Designing a minibinder against a DUF7480 domain-containing protein

A phenylalanine stands out on one strand of the target, a DUF7480 domain-containing protein from Enterobacterales. With a second phenylalanine and several small residues on another strand, it forms a largely nonpolar patch bordered by charged side chains. The binder is a helical protein of 70 residues. Every structure and binding outcome here is predicted by computation, and none has been measured.

Target sequence: MKRIFPLAFPFLLAGCPSIGDRIPVDYPATANLREGKVCITVQPQGDEKLAGISIYRLDEAQSRTFKFFDPLQDVAPNQCVPDEGYVFTPGQQYHFSAKLVSLNKQQAGEFPSAREFVAEFALQQAATELRLVSLPPSH

Starting binder: QSKPERQLLKLVRDFYRELRKIYRTFLRNLRNGMSEEEAEEKYEKDVEKLYEKYSLLDGVDIEKYYEKSQ

Predicted complex (target, then binder):
Amino acid sequence: MKRIFPLAFPFLLAGCPSIGDRIPVDYPATANLREGKVCITVQPQGDEKLAGISIYRLDEAQSRTFKFFDPLQDVAPNQCVPDEGYVFTPGQQYHFSAKLVSLNKQQAGEFPSAREFVAEFALQQAATELRLVSLPPSH
Amino acid sequence: QSKPERQLLKLVRDFYRELRKIYRTFLRNLRNGMSEEEAEEKYEKDVEKLYEKYSLLDGVDIEKYYEKSQ
């Protein structure tokens, strides 16, 4: 995570976390086409539920679509993560992030209590069909 | 595009609002006699939870968008 900066002056007393020390590890999501539609799947553990998604074109990373789920939404490993009607356009490349949260870990005061699953992919119009190509993870 | 930008601006405003609330709580804890070490530990934990809550903003230049949202 690029560091979301609180105002540095108010936090001098606490030894504020440095950029990089708190970057969570992204977990791989799987991107596929199902019935001609983009389908992202994740691997929930324990009591994890879907808390939110972020979708953006790789060439417009500062113009993101966010959706948050309240109440938290059930999610299964073979289920497409809801994209809430987001329109994917052939010829574009996308970043899709899904955030899963464990309420058990939150109630226990455990940190981290959330995981982010990321897929980056290109959507291509072939002569007879739509095609999805997974992209290697960003470094 | 204006709809995604509005969502982002709102999220950034909410993030900074919550961060200010955490800081005010830290100051209140000190004023009420909590030790500096204990107040700082609680403050750091609250900030970590806030960052996790807004982790979908990873890679966003939120200071830029906060100035824009003022």

Each mutant is made from the template, the best design so far, and compared with it. Mutations are always in the binder.

What does L11I do in helix 1, where the leucine rests against target F66 and F68? It is predicted to be tolerated. Isoleucine touches both rings, so the change in branching seems to matter little. The starting design remains the template.

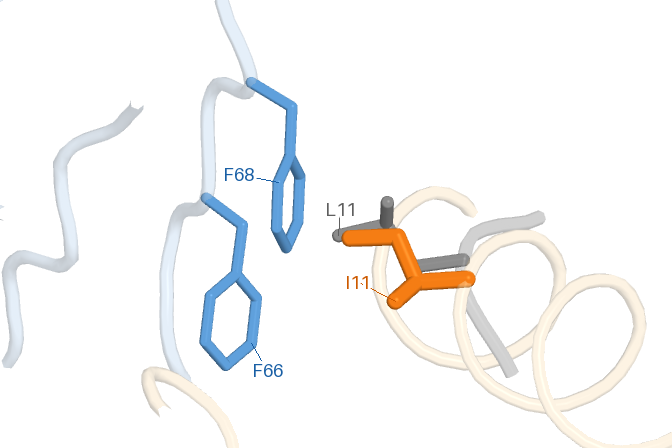
L11I is shown beside target F66 and F68, with the old side chain gray, the new one orange and target residues blue. Each close-up shows one of several predicted models, with close polar atoms joined by dashes; the description keeps to bonds found in a majority of the models.

How about F15M in helix 1 with E63P in helix 3, replacing residues that have no stable contact with the target? Predicted binding is essentially unchanged. Binder M15 reaches target C16 and I19, binder Y16 also meets C16, and the proline finds no partner. Added contacts alone evidently need not help.

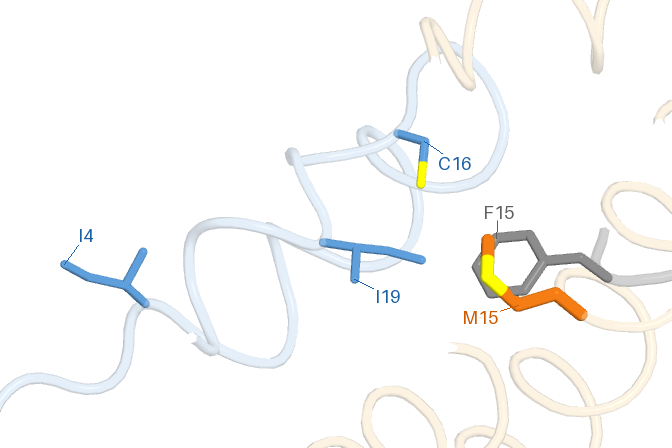
F15M is shown with target I4, C16 and I19.

What if helix 1 carries L11H, at the contact with target F66 and F68, plus L19V, at a position without a regular partner? The pair is predicted to be tolerated. The binder shifts and histidine keeps only F68, while valine stays unengaged. Binder E52 gains target P112, and binder L56 loses target S54 and its backbone bond to R64. These gains and losses may offset each other.

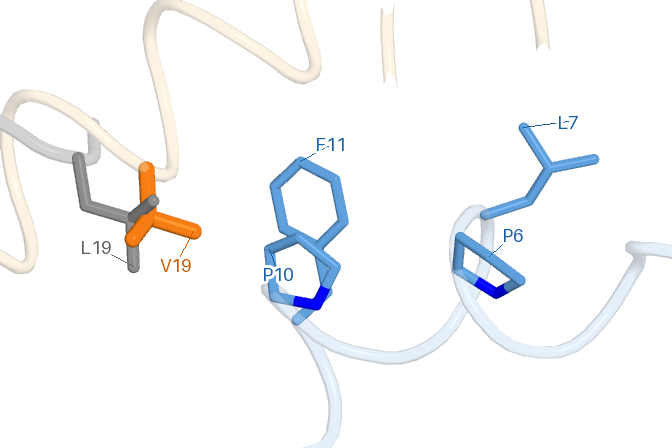
L19V is shown with target P6, L7, P10 and F11.

What happens with Q7D and D58L? Binder Q7, in helix 1, grazes target R64, T65 and F66. Binder D58, in the loop after helix 2, lies near the like-charged target D26 and makes a backbone hydrogen bond to R64. The mutant is predicted to impair binding. No reliable arrangement of the complex emerges, so contacts cannot show which mutation is responsible.

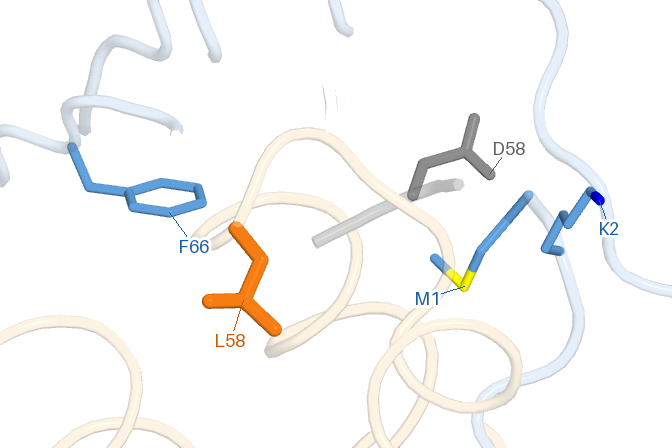
D58L is laid onto the template's pose with target M1, K2 and F66.

How does E48Y fare in helix 2, where the glutamate forms a salt bridge with target R22? Modelled binding holds level. Tyrosine lies against target F111 instead, suggesting that the salt bridge is dispensable or that aromatic packing compensates.

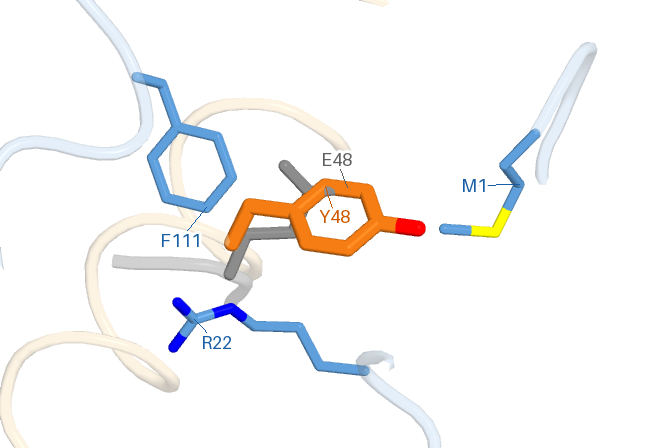
E48Y is shown with target M1, R22 and F111.

What about P4A, early in helix 1, where proline brushes target S63, R64 and T65? The change is predicted to be neutral. The binder moves, and alanine still skims S63 and R64. Such light contact probably contributes little in this template.

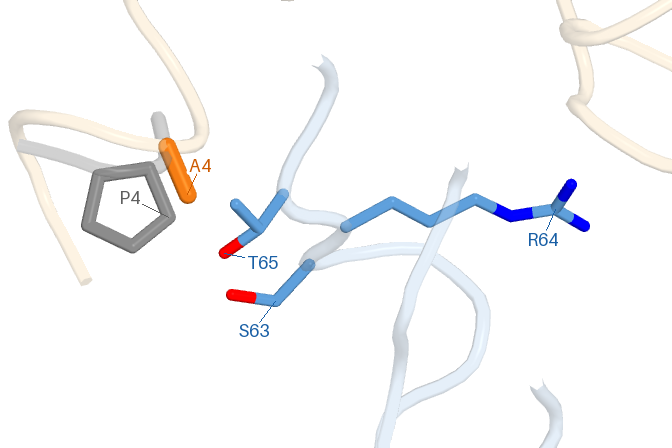
P4A is shown with target S63, R64 and T65.

What do K53I and L56I do in helix 2? Binder K53 makes a backbone hydrogen bond to target K99. Binder L56 nestles among target G52, I53, S54, F66, F68 and K99, with backbone bonds to R64 and E116. Together the mutations are predicted to be severely damaging, and the binder cannot be placed with confidence. Isoleucine branches next to the backbone, which may suit the pocket or helix poorly, but neither mutation is tested alone.

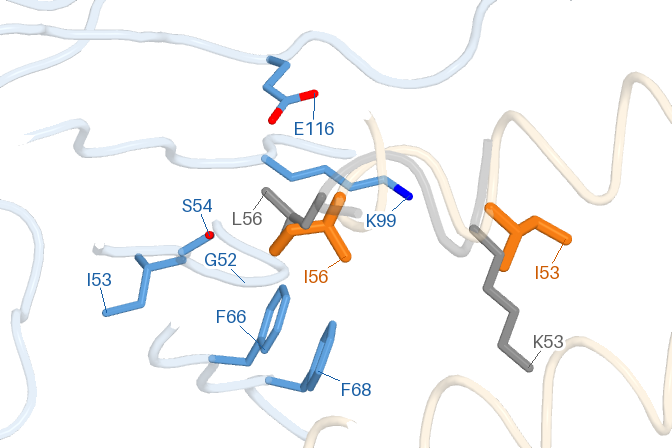
L56I and K53I are shown with target residues including S54, F66, F68 and K99.

What follows from F26M, at a helix 1 position with no lasting contact, and Y51E, where the helix 2 tyrosine just reaches target R22? Little changes in predicted binding. Methionine remains unengaged, glutamate brushes target P17, S18, I19 and R22, and binder Y23 picks up target A8. The new charge makes no steady salt bridge, perhaps explaining the lack of benefit.

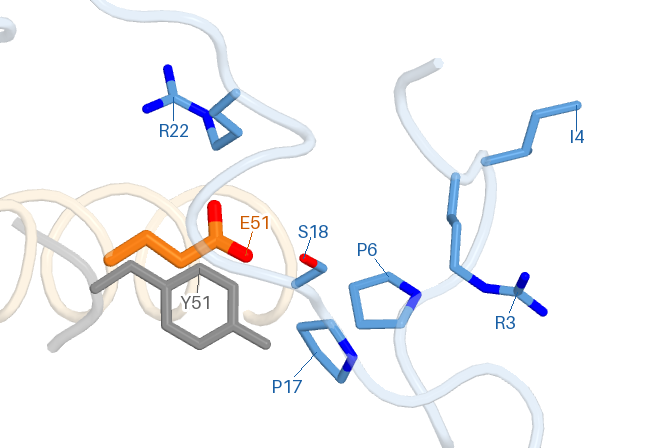
Y51E is shown with target residues including P17, S18 and R22.

What if E48Q removes the charge paired with target R22, while D58P replaces the loop residue whose backbone bonds to target R64? This is predicted to impair binding greatly, leaving no dependable model of the interface. Since E48Y gives up the salt bridge harmlessly, proline is the likelier cause. It restricts the backbone and lacks an amide hydrogen, although its effect is not isolated here.

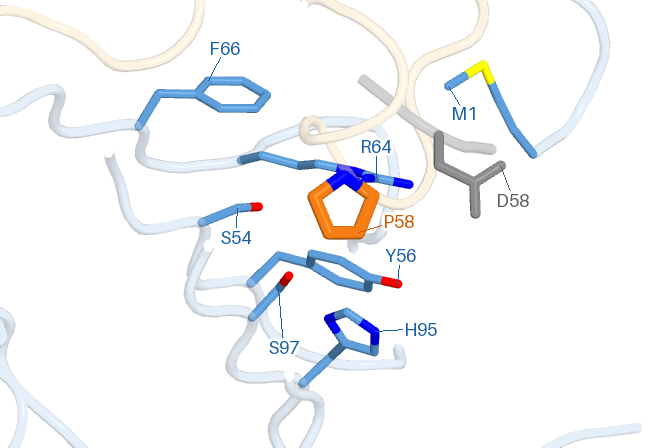
D58P is laid onto the template's pose with target residues including Y56, R64 and F66.

How does F26M, again at an unengaged position, combine with Y51F, which takes the hydroxyl off the ring grazing target R22? The combination is predicted to be tolerated. Methionine still has no partner, while phenylalanine settles against target I19 and R22. That closer packing appears insufficient to improve the design.

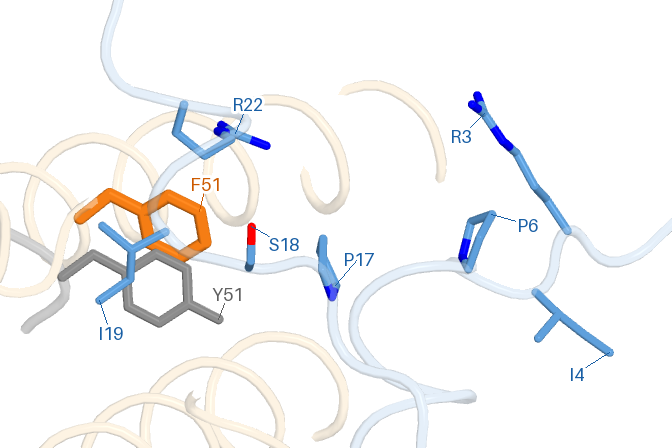
Y51F is shown with target residues including I19 and R22.

What about Y51R, at that same light contact with target R22, together with Y65K in helix 3, where tyrosine leans on target Q62 and hydrogen bonds to its backbone? Computed binding stays about the same. In a shifted pose, arginine meets target I19 and lysine retains the bond to Q62, though not the packing. Another hydrogen bond donor can apparently serve at binder position 65.

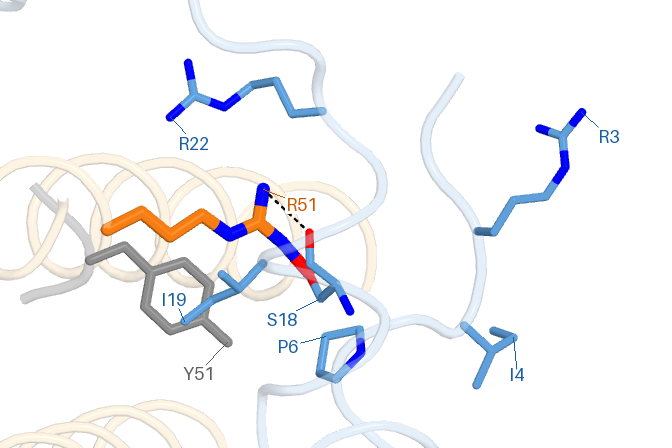
Y51R is shown with target residues including S18, I19 and R22.

What does E44D do to a helix 2 position lacking a steady partner? It is predicted to make no real difference. Aspartate keeps the charge and only grazes target R3, consistent with a peripheral role.

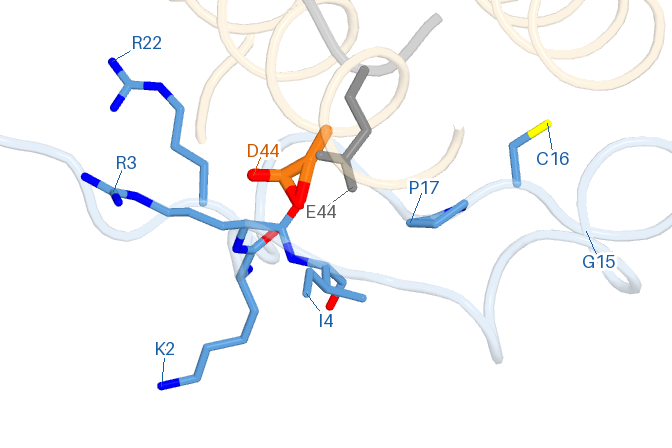
E44D is shown with target residues including R3, C16 and R22.

What happens when Y51F, beside target R22, accompanies L56F, in the pocket lined by target G52, I53, S54, F66, F68 and K99? The pair is predicted to be advantageous. Binder F56 keeps those neighbors, adds packing against target S97 and E116, and retains the backbone bond to R64 but not to E116. Binder F51 meets target I19 and I23, the pose shifts, and binder L57 leaves target F66. The larger ring plausibly fills the pocket better. The earlier neutral mutant containing Y51F points toward L56F, but the two may cooperate. Both enter the template.

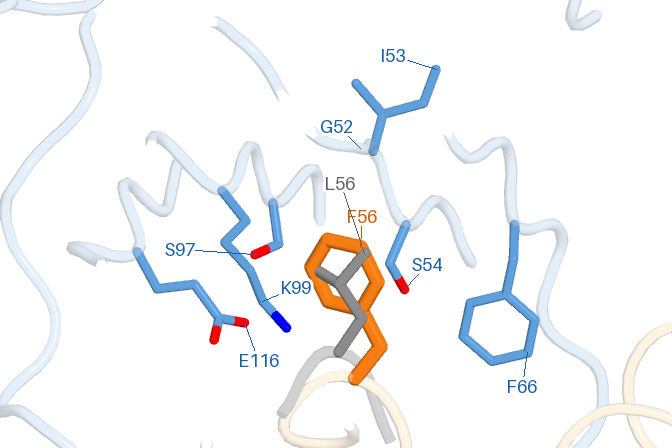
L56F is shown with target G52, I53, S54, F66, S97, K99 and E116.

How does D58Y fare on this template, where the loop aspartate's only contact is its backbone bond to target R64? It is predicted to be tolerated and is not carried forward. The binder repositions, keeping that bond while tyrosine spreads over target G20, R22, I23 and P24. The contacts do not explain why the extra packing brings no gain.

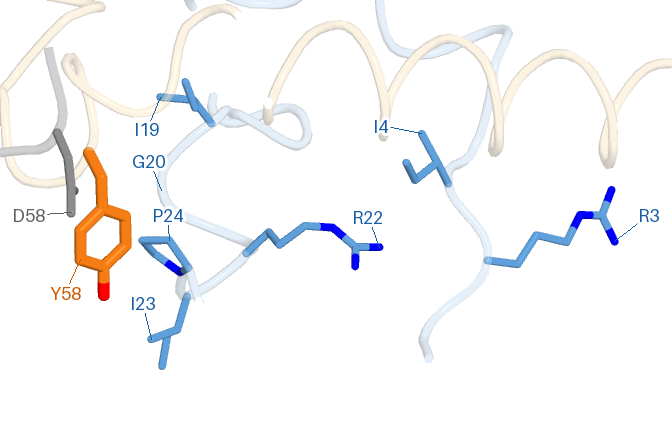
D58Y is shown with target residues including G20, R22, I23 and P24.

What does L8T do in helix 1, where leucine lies against target F66? It is predicted to improve binding substantially. Threonine trades that contact for a hydrogen bond to the backbone of target R64. As the pose adjusts, binder P4 settles on target S63 and R64, and binder Y65 gains a hydrogen bond to S63. A small polar side chain probably suits this accessible backbone better than a bulky nonpolar one. L8T joins Y51F and L56F in the template.

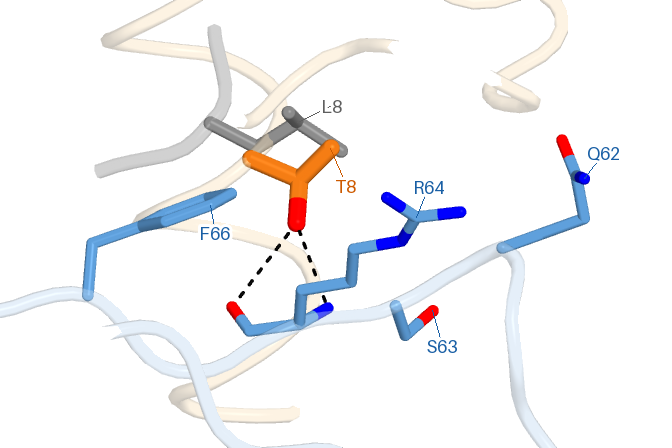
L8T is shown with target Q62, S63, R64 and F66.

What if D58Y, at the backbone link to target R64, comes with Y65E, replacing the ring that rests on target Q62 and bonds to its backbone and to S63? The mutant is predicted to be highly damaging, with no trustworthy pose. Y65E is the likelier cause, because glutamate, unlike tyrosine or lysine, normally cannot donate a side-chain hydrogen bond. However, D58Y was tolerated on a different template and cannot be cleared.

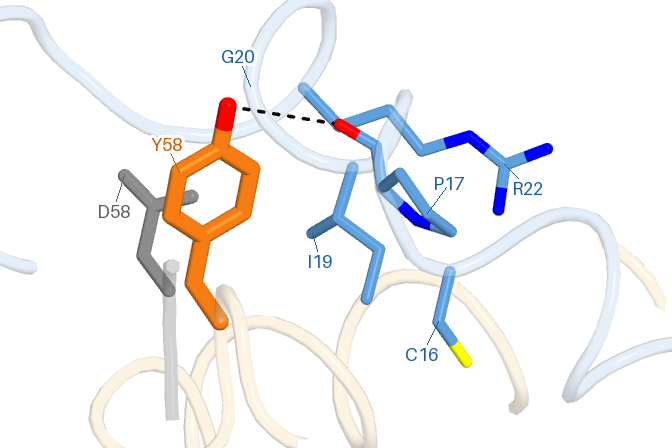
D58Y is shown with target C16, P17, I19, G20 and R22.

What about Q7F in helix 1, where glutamine now hydrogen bonds to the backbone of target F66? This mutation is predicted to impair binding. The binder shifts and the ring rests on target T65, which probably fails to repay the lost hydrogen bond. The template keeps Q7.

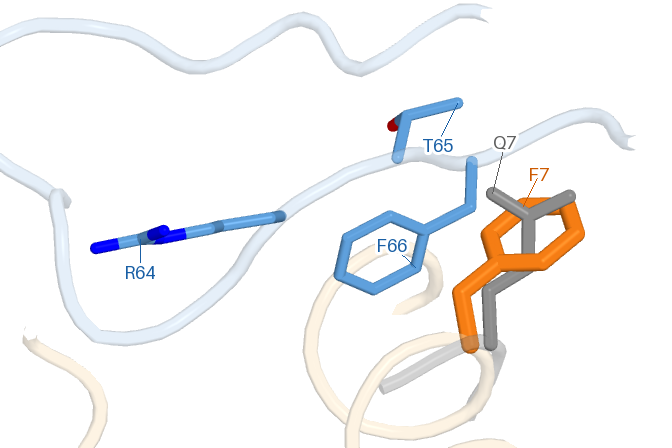
Q7F is shown with target R64, T65 and F66.

The best design overall carries L8T, Y51F and L56F. It is predicted to bind far better than the starting binder, and its interface is modelled with confidence.

Final binder: QSKPERQTLKLVRDFYRELRKIYRTFLRNLRNGMSEEEAEEKYEKDVEKLFEKYSFLDGVDIEKYYEKSQ

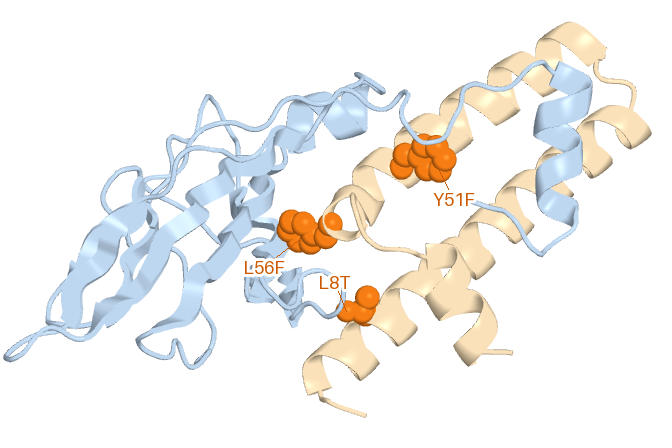
The whole final complex is shown with the target pale blue, the binder pale orange and the side chains changed by L8T, Y51F and L56F as orange spheres.

The predictions favor an aromatic anchor surrounded by hydrogen bonds. Phenylalanine at binder position 56 occupies the pocket beside target F66 and F68, with a nonpolar residue at binder position 11 covering both rings. Binder F51 meets target M1 and I19, although that position accepts varied side chains. Along the target backbone at R64 and F66, the preference is for polar partners, namely threonine at binder position 8 and glutamine at 7. A hydrogen bond donor at binder position 65 appears to suit target Q62. Binder E52, bonding to target S113 and A114, and binder S55, bonding to target K99 and E116, also support the modelled interface, though neither is varied.

The predictions argue against replacing binder Q7 with a nonpolar ring. Less certainly, because these mutations come in pairs, they also discourage isoleucines at binder positions 53 and 56, proline or leucine at 58, and acidic residues at 7 or 65. Extra packing at the margins, as at binder positions 15 and 58, is expected to offer little by itself.